User: The target is a DUF3168 domain-containing protein from Sphingomonadales.

Target sequence: MTSMDAHFGRPNLLRNKDIRRRGADPLPLLLAQLLLRAGRPTVIDRTTSRPWASALFEGQRHTIWLRFSGAEAQKQKDRLLAGLDDAEWTLPGHFVADIAVDGEGVADEDVWVRLSALTIRDW

Starting nanobody, numbered sequentially along the chain: QVQLVESGGGLVQAGGSLRLSCAASGSTFNPNAMGWYRQAPGKQRELVATILRSGATDYADSVKGRFTISRDNAKNTVYLQMNSLKPEDTAVYYCRHIGKIDGTQRPYWGQGTQVTVSS

Structure prediction before any mutation:
């Protein structure tokens, strides 16, 4: 079954543009990939995102706090960060223009890392 | 795999000029866009200049009018001409592709090239 046949005969109460834009937020999928890379029980403590734009590009700058806990916390942090600059991210309609450590430390016996990631809408 | 090698950095007095080069190995590498990034100690890495395959360019406000990005597709090389350098331009400069190649994005970073601007 092809997805193209599934959508031609349906009334659309929302514009196609609105549907595509609603599903295009890159952050949830980026976070899922970060968590997979780090391994359980690592969690995302918080995120903030700000619009970012230039003459040629449009996107968002994300600040992402990860918290590593348990006996493997330091090893999981090291695994997340090893090769972070070389990592490939799969974000439909977007790409990661930059991702880097912006801070790290220990709080309440957990290890934390703050990442800065710039996502740009693909052309 | 692809390697990007930056060169041309050095020590220069404020007001001076440098020309950075970014040579790509792996001759099938032809991204839609290339960029120059810089990172000063203790600061976030920032994108300062971009060039599309079409030749269209873009610059961060902090370098507009002073920096010029160009590319030579035959040599698989991207250049950054930096004029009227200021101490705040001191950073490690990196080049990288911007966007996806053949449906995937694989970032390739080198060691960068150090630019130091003295007053």
């Amino acid at each position: 079954m092809t997805s193209m046949d599934a959508h031609f005969g349906r009334p659309n109460l929302l514009r196609n543009k609105d549907i595509r834009r609603r599903g295009a937020d890159p952050l949830p999928l980026l976070l899922a990939q970060l968590l997979l890379r780090a391994g359980r029980p690592t969690v995302i403590d918080r995120t903030t995102s700000r619009p970012w734009a230039s003459a040629l590009f449009e996107g968002q700058r994300h600040t992402i706090w990860l918290r590593f806990s348990g006996a493997e916390a330091q090893k999981q942090k090291d695994r997340l960060l090893a090769g972070l600059d070389d990592a490939e991210w799969t974000l439909p309609g977007h790409f990661v223009a930059d991702i880097a450590v912006d801070g790290e430390g220990v709080a309440d016996e957990d290890v934390w890392v703050r990442l800065s990631a710039l996502t740009i809408r693909d052309w | 795999q692809v390697q990007l090698v930056e060169s041309g950095g050095g020590l220069v007095q404020a007001g001076g000029s440098l020309r950075l080069s970014c040579a790509a190995s792996g001759s099938t590498f032809n991204p839609n866009a290339m960029g120059w990034y810089r990172q000063a100690p203790g600061k976030q890495r920032e994108l300062v200049a971009t060039i599309l395959r079409s030749g269209a360019t873009d610059y961060a406000d902090s370098v507009k009018g002073r920096f010029t990005i160009s590319r030579d597709n035959a040599k698989n090389t991207v250049y950054l001409q930096m004029n009227s350098l200021k101490p705040e331009d001191t950073a490690v400069y990196y080049c990288r592709h911007i966007g996806k190649i053949d449906g995937t994005q694989r970032p390739y970073w080198g060691q960068g090239t150090q630019v130091t601007v003295s007053s």

Reply: All structures and binding outcomes here are computational predictions, and none has been measured.

User: What's the binding outcome of Ala33 to Gly in the binder's CDR1?

Reply: A predicted reduction. Neither the starting design nor this variant has a reliable placement on the target, so contacts cannot explain it.

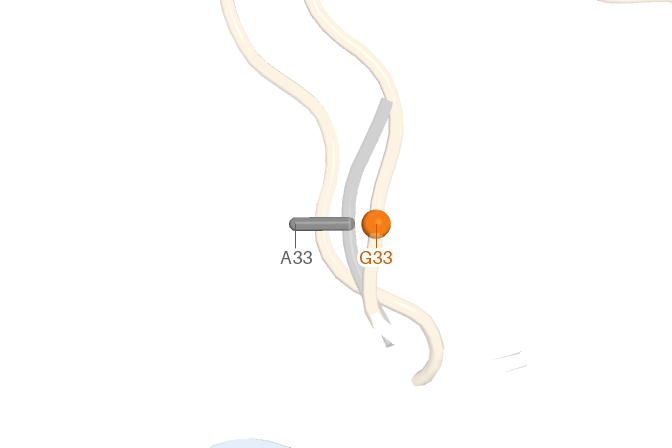
Ala33 to Gly, with the old binder overlaid on the new pose, the old side chain gray, the new orange, and no target residues (otherwise blue) near enough to draw. Each close-up shows one of several predicted models, with close polar atoms joined by dashes; only those that persist from model to model count as bonds in the text.

User: Does Gln105 to Arg in CDR3 weaken the binder's hold?

Reply: Yes, the predicted hold is reduced. The binding position remains uncertain, leaving no contacts to interpret.

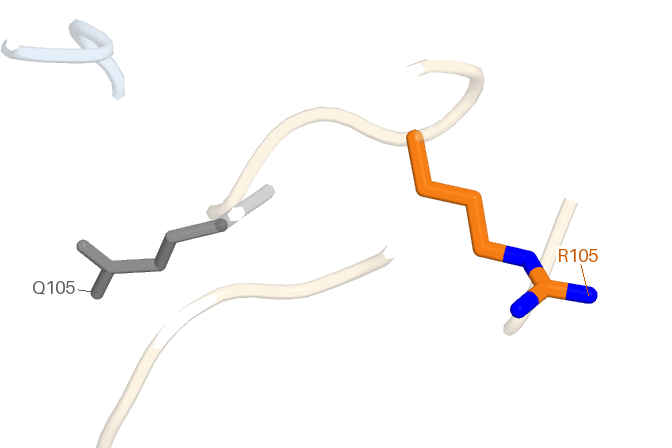
Gln105 to Arg, with the old binder overlaid on the new pose and no target residue nearby.

User: True or false: Pro107 to Ser in CDR3 would boost affinity.

Reply: True, predicted affinity rises sharply, making this the best design so far. The binder now adopts a credible pose. Ser107 only brushes the target's Asp85 and Asp86, so the benefit may come from removing proline's backbone constraint and letting CDR3 settle.

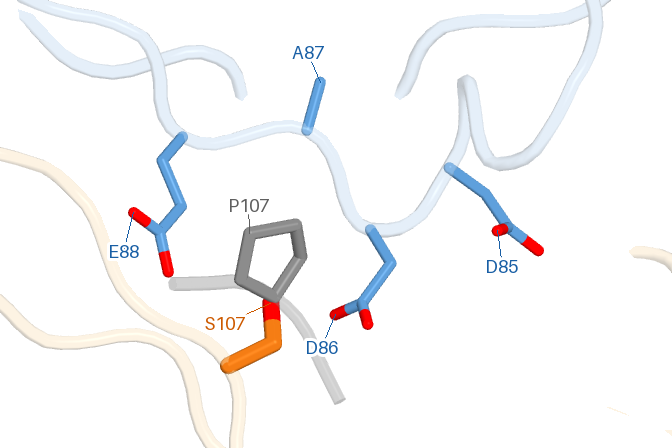
Pro107 to Ser, with target residues Asp85 through Glu88.

User: What comes of Ser54 to Asn in CDR2 with Lys100 to Arg in CDR3?

Reply: A reduction in predicted binding. Ser54 hydrogen-bonds to the target's Glu58, whereas Asn only grazes its Leu56 and Trp123. Arg100 keeps lysine's salt bridge to target Asp122 and its hydrogen bonds to the Leu91 and His94 backbone. That points toward position 54, though the substitutions come together.

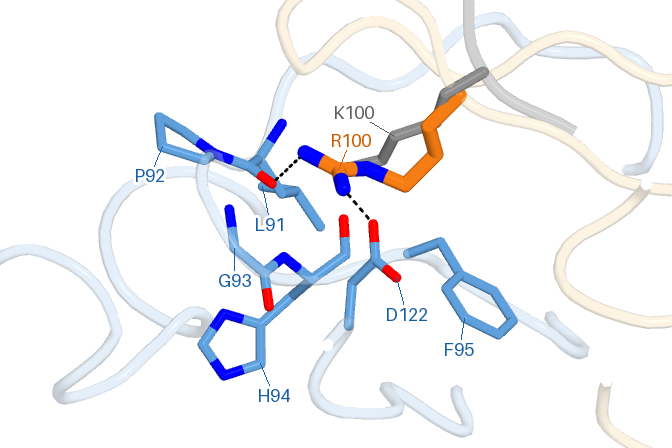
Lys100 to Arg, with target residues including Leu91, His94 and Asp122.

User: Does Ala56 to Gly in CDR2 loosen the hold?

Reply: No, the modelled hold is essentially unaffected. Alanine rests against the target's Trp52, while glycine only skims its Leu56 and Phe57. That methyl group seems dispensable. The best design so far keeps alanine.

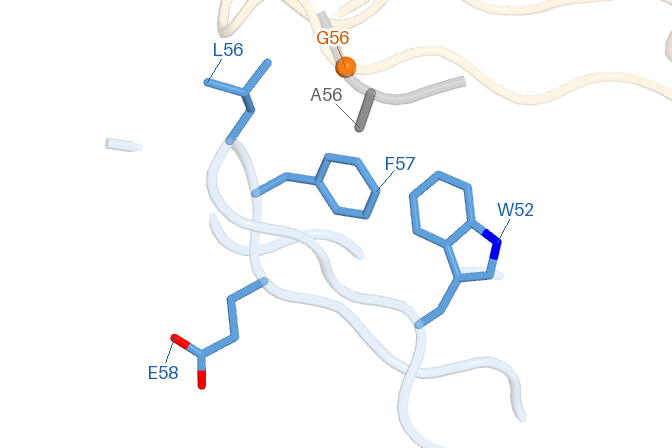
Ala56 to Gly, with target Trp52, Leu56, Phe57 and Glu58.

User: True or false: Arg96 to Asn in CDR3 would raise affinity.

Reply: False; predicted affinity goes down. Arg96 hydrogen-bonds to the backbone of target Asp85, while Asn, probably too short, makes no lasting contact. The binder's Trp109 picks up a bond to that backbone, but CDR2 contacts also rearrange, and Ser54 loses target Glu58.

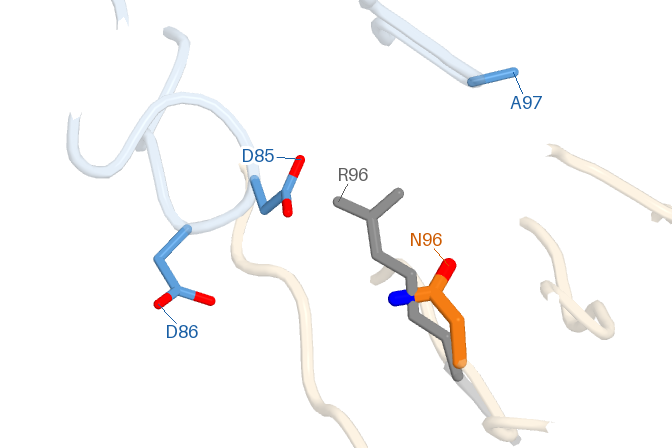
Arg96 to Asn, with target Asp85, Asp86 and Ala97.

User: What's the outcome of Ile98 to Met with Gly103 to Ser, both in CDR3?

Reply: A large predicted reduction, with a different pose. Ile98 sits against the target's Ala97, whereas Met only brushes Phe95, Ala97 and Ile120. Ser103 loses glycine's faint contact with target Trp89, Thr90 and Leu91. Either isoleucine's branched shape or glycine's flexibility could matter.

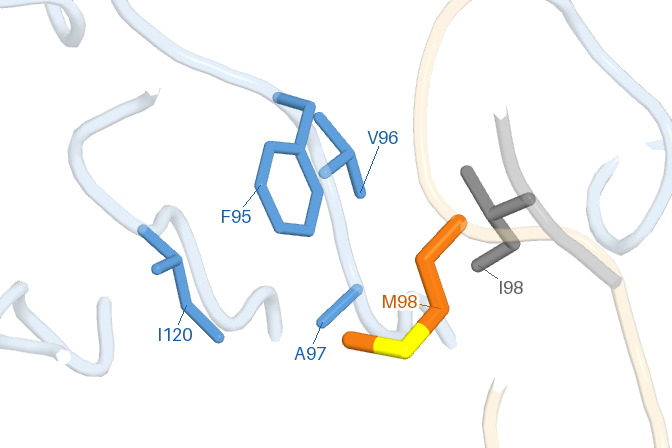
Ile98 to Met, with target Phe95, Val96, Ala97 and Ile120.

User: Do Lys100 to Tyr and Arg106 to His, both in CDR3, reduce the hold?

Reply: Yes, the predicted hold is far weaker, and no dependable pose remains. Lys100 forms a salt bridge with target Asp122, and Arg106 with target Glu88. Tyrosine and mostly neutral histidine are poor replacements for those charges, but neither substitution can be blamed individually.

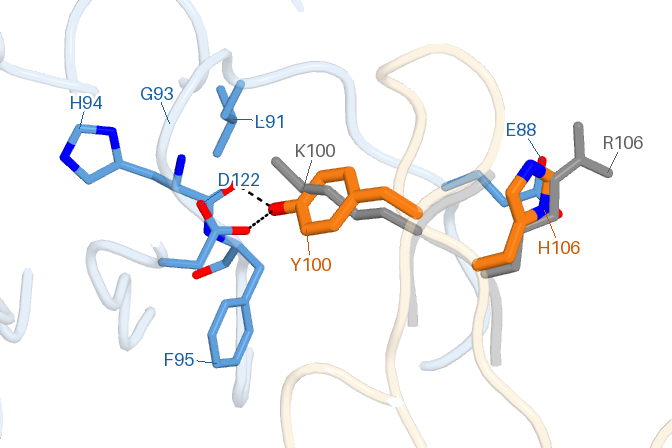
Lys100 to Tyr and Arg106 to His, with target residues including Glu88, His94 and Asp122.

User: True or false: Asn32 to Asp in CDR1 would improve affinity.

Reply: False; computed affinity stays level, so Asn stays. Both lie against the target's Phe95, but Asp trades a hydrogen bond to target Asp122 for contact between like charges. The binder's Ile98 gains contact with Phe95, which may compensate.

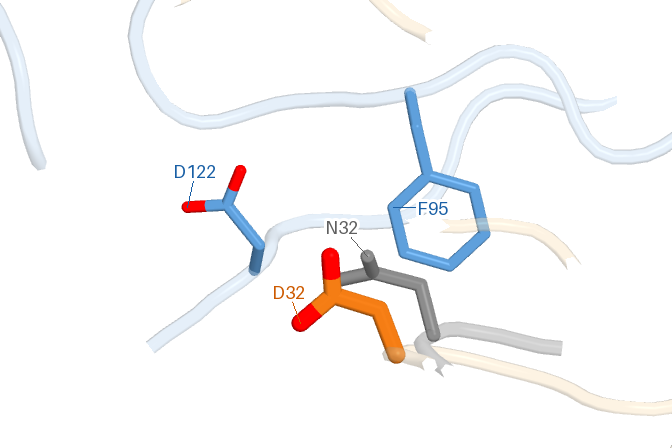
Asn32 to Asp, with target Phe95 and Asp122.

User: What does Asp58 to Ile in CDR2 do to binding?

Reply: It brings a predicted improvement and becomes the best design so far. Asp58 lies against the target's Trp52 and forms a salt bridge with its Arg61. Ile gives up that bridge but contacts both Trp52 and Leu118, suggesting that this patch prefers a hydrophobic partner. Nearby, binder Ser54 switches from target Glu58 to the Leu56 backbone.

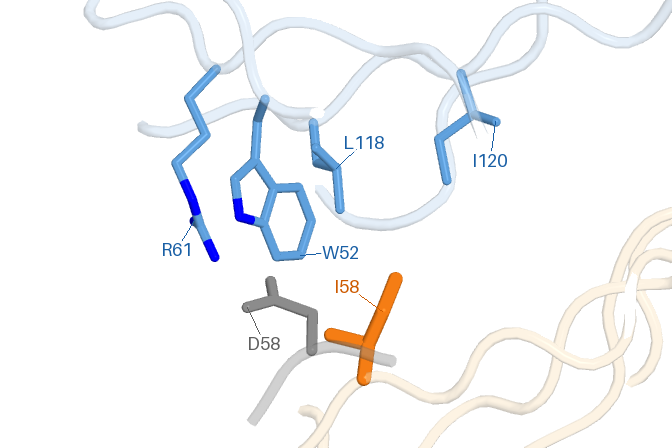
Asp58 to Ile, with target Trp52, Arg61, Leu118 and Ile120.

User: Does Ala33 to Asp in CDR1, with Ser54 to Asn in CDR2, weaken the hold?

Reply: Yes, the expected hold drops steeply, and the binder has no convincing placement. Ala33 sits against the target's Phe95, where burying a charge would probably be costly. Ser54's bond to the target's Leu56 backbone is also at stake, so either substitution could be responsible.

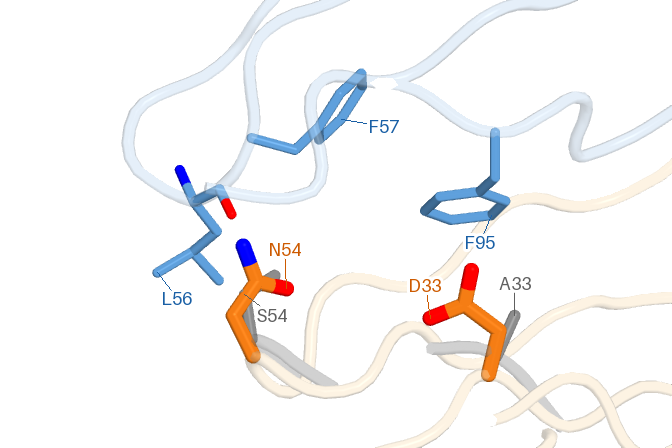
Ala33 to Asp and Ser54 to Asn, overlaid on the earlier pose, with target Leu56, Phe57 and Phe95.

User: True or false: Asn32 to Ile in CDR1, with Thr104 to Lys in CDR3, would boost affinity.

Reply: False; predicted affinity holds steady, and neither is kept. Ile32 retains contact with target Phe95 and adds Asp122, while binder Leu52 and Ile98 also reach Phe95. Thr104 rests on target Glu88 and hydrogen-bonds to Thr90, but Lys only grazes that loop. Gains and losses may cancel.

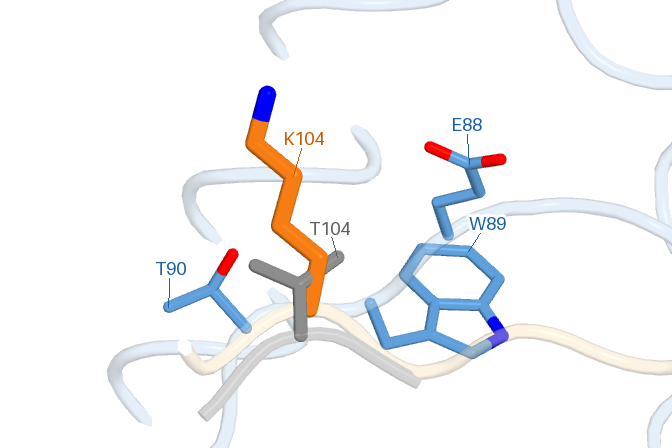
Thr104 to Lys, with target Glu88, Trp89 and Thr90.

User: What's the outcome of Asn32 to Leu in CDR1 with Ala56 to Gly in CDR2?

Reply: A predicted improvement, so both enter the best design so far. Leu32 lies against target Phe95 and Asp122, where Asn contacts just Phe95. Gly56 gives up alanine's contacts with target Leu56 and Phe57. Meanwhile, binder Leu52 gains target Trp52 and binder Ile98 gains Phe95. Better hydrophobic packing is a plausible reason. Gly56 alone changes little in an earlier design, which hints at Leu32 without isolating it.

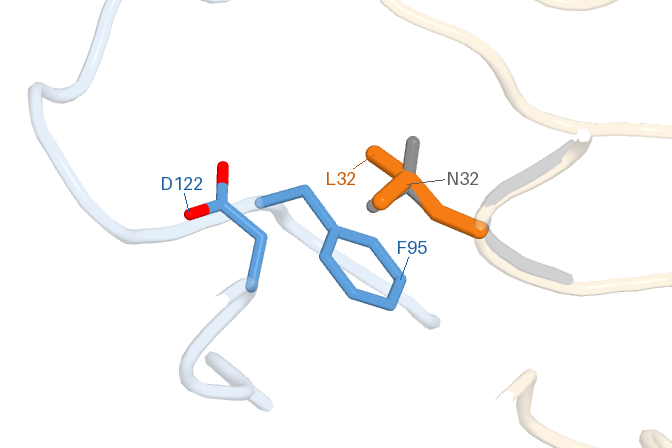
Asn32 to Leu, with target Phe95 and Asp122.

User: Does Lys100 to Arg on its own reduce the hold?

Reply: No, the computed hold is about the same, and Lys stays. Arg preserves the salt bridge to target Asp122 and the bond to the His94 backbone, though not the one to Leu91. This adds suspicion that Asn54 causes the decline when the two are paired.

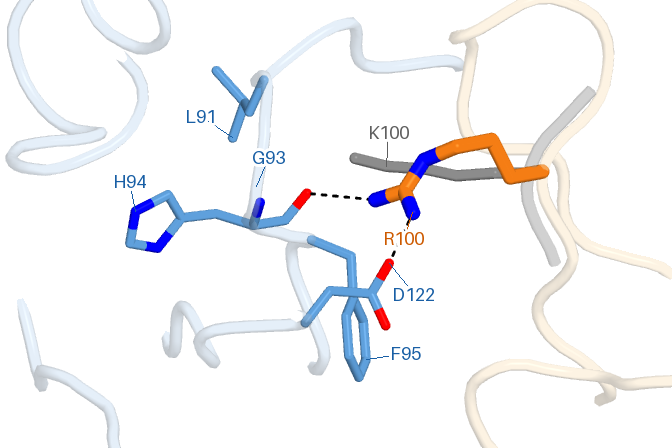
Lys100 to Arg, with target residues including Leu91, His94 and Asp122.

User: True or false: Ser107 to Lys would increase affinity.

Reply: False; predicted affinity falls. Where serine only brushes target Asp85 and Asp86, Lys hydrogen-bonds to the backbone of Leu84 and Asp85. However, binder Arg96 and Trp109 both lose their contacts with Asp85. The longer side chain may displace more useful neighbors.

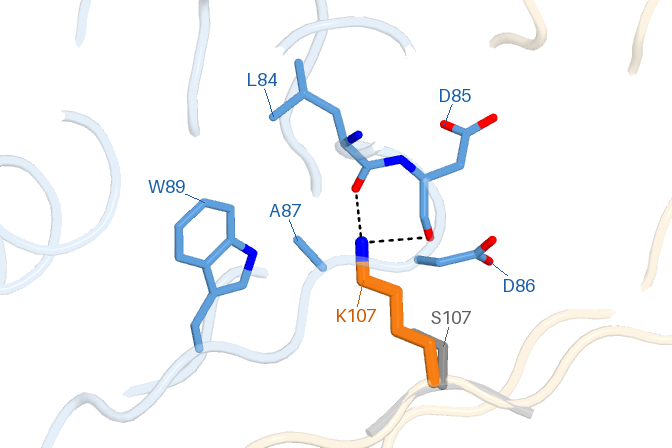
Ser107 to Lys, with target residues including Leu84, Asp85 and Asp86.

User: What's the binding outcome of Lys100 to Asn?

Reply: No meaningful predicted shift, so Lys remains. Asn only skims target Asp122, losing the salt bridge and the bonds to the Leu91 and His94 backbone. The charge therefore seems inessential here, and its loss alone may not explain the earlier result with Tyr100 and His106.

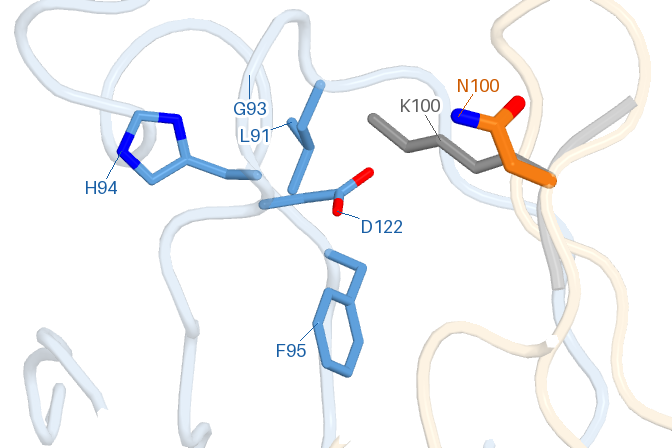
Lys100 to Asn, with target residues including Leu91, His94 and Asp122.

User: Does Leu52 to Val in CDR2 loosen the hold?

Reply: No, the predicted hold is much the same, and Leu stays. Leucine contacts the target's Trp52 and Ile120, while valine meets its Phe57 instead. This hydrophobic patch seems to accommodate either.

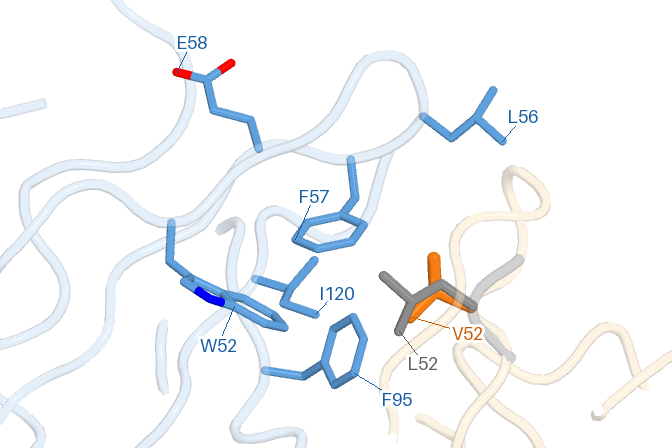
Leu52 to Val, with target residues including Trp52, Phe57 and Ile120.

User: Which design is best overall?

Reply: The one combining Pro107 to Ser, Asp58 to Ile, Asn32 to Leu and Ala56 to Gly. It has a confidently modelled interface and far better predicted binding than the start.

Its sequence: QVQLVESGGGLVQAGGSLRLSCAASGSTFNPLAMGWYRQAPGKQRELVATILRSGGTIYADSVKGRFTISRDNAKNTVYLQMNSLKPEDTAVYYCRHIGKIDGTQRSYWGQGTQVTVSS

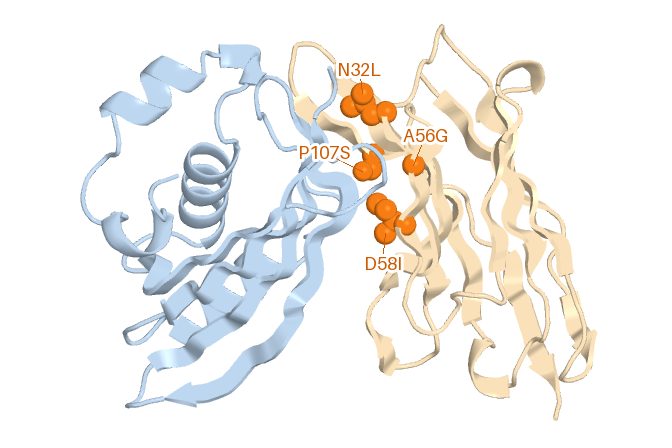
The final complex, with the target pale blue, the binder pale orange and side chains that differ from the start as orange spheres.

User: What does this target want from a binder?

Reply: The predictions favor hydrophobic cover for its strands: binder Leu32, Ala33 and Ile98 around target Phe95, and binder Leu52 and Ile58 over target Trp52, Leu118 and Ile120.

Polar contacts surround that core. Binder Arg96 bonds to the backbone of target Asp85 and Ala97, while binder Gln105 bonds to the backbone of target Trp89 and Val96. Binder Ser54 meets target Glu58, and binder Thr104 meets target Thr90. From the framework, Arg45 and Trp109 engage target Asp85, and Tyr37 and Leu47 engage target Asp98.

On the binder, the predictions favor small, flexible serine at 107 over proline or lysine, hydrophobic isoleucine at 58, and long arginine at 96. Position 100 tolerates Lys, Arg or Asn, and 52 tolerates Leu or Val. Gly33 and Arg105 fare worse, though without a reliable pose to explain why. Asp33, Asn54, Met98, Ser103, Tyr100 and His106 also look worth avoiding, with the caveat that each appears only in paired substitutions.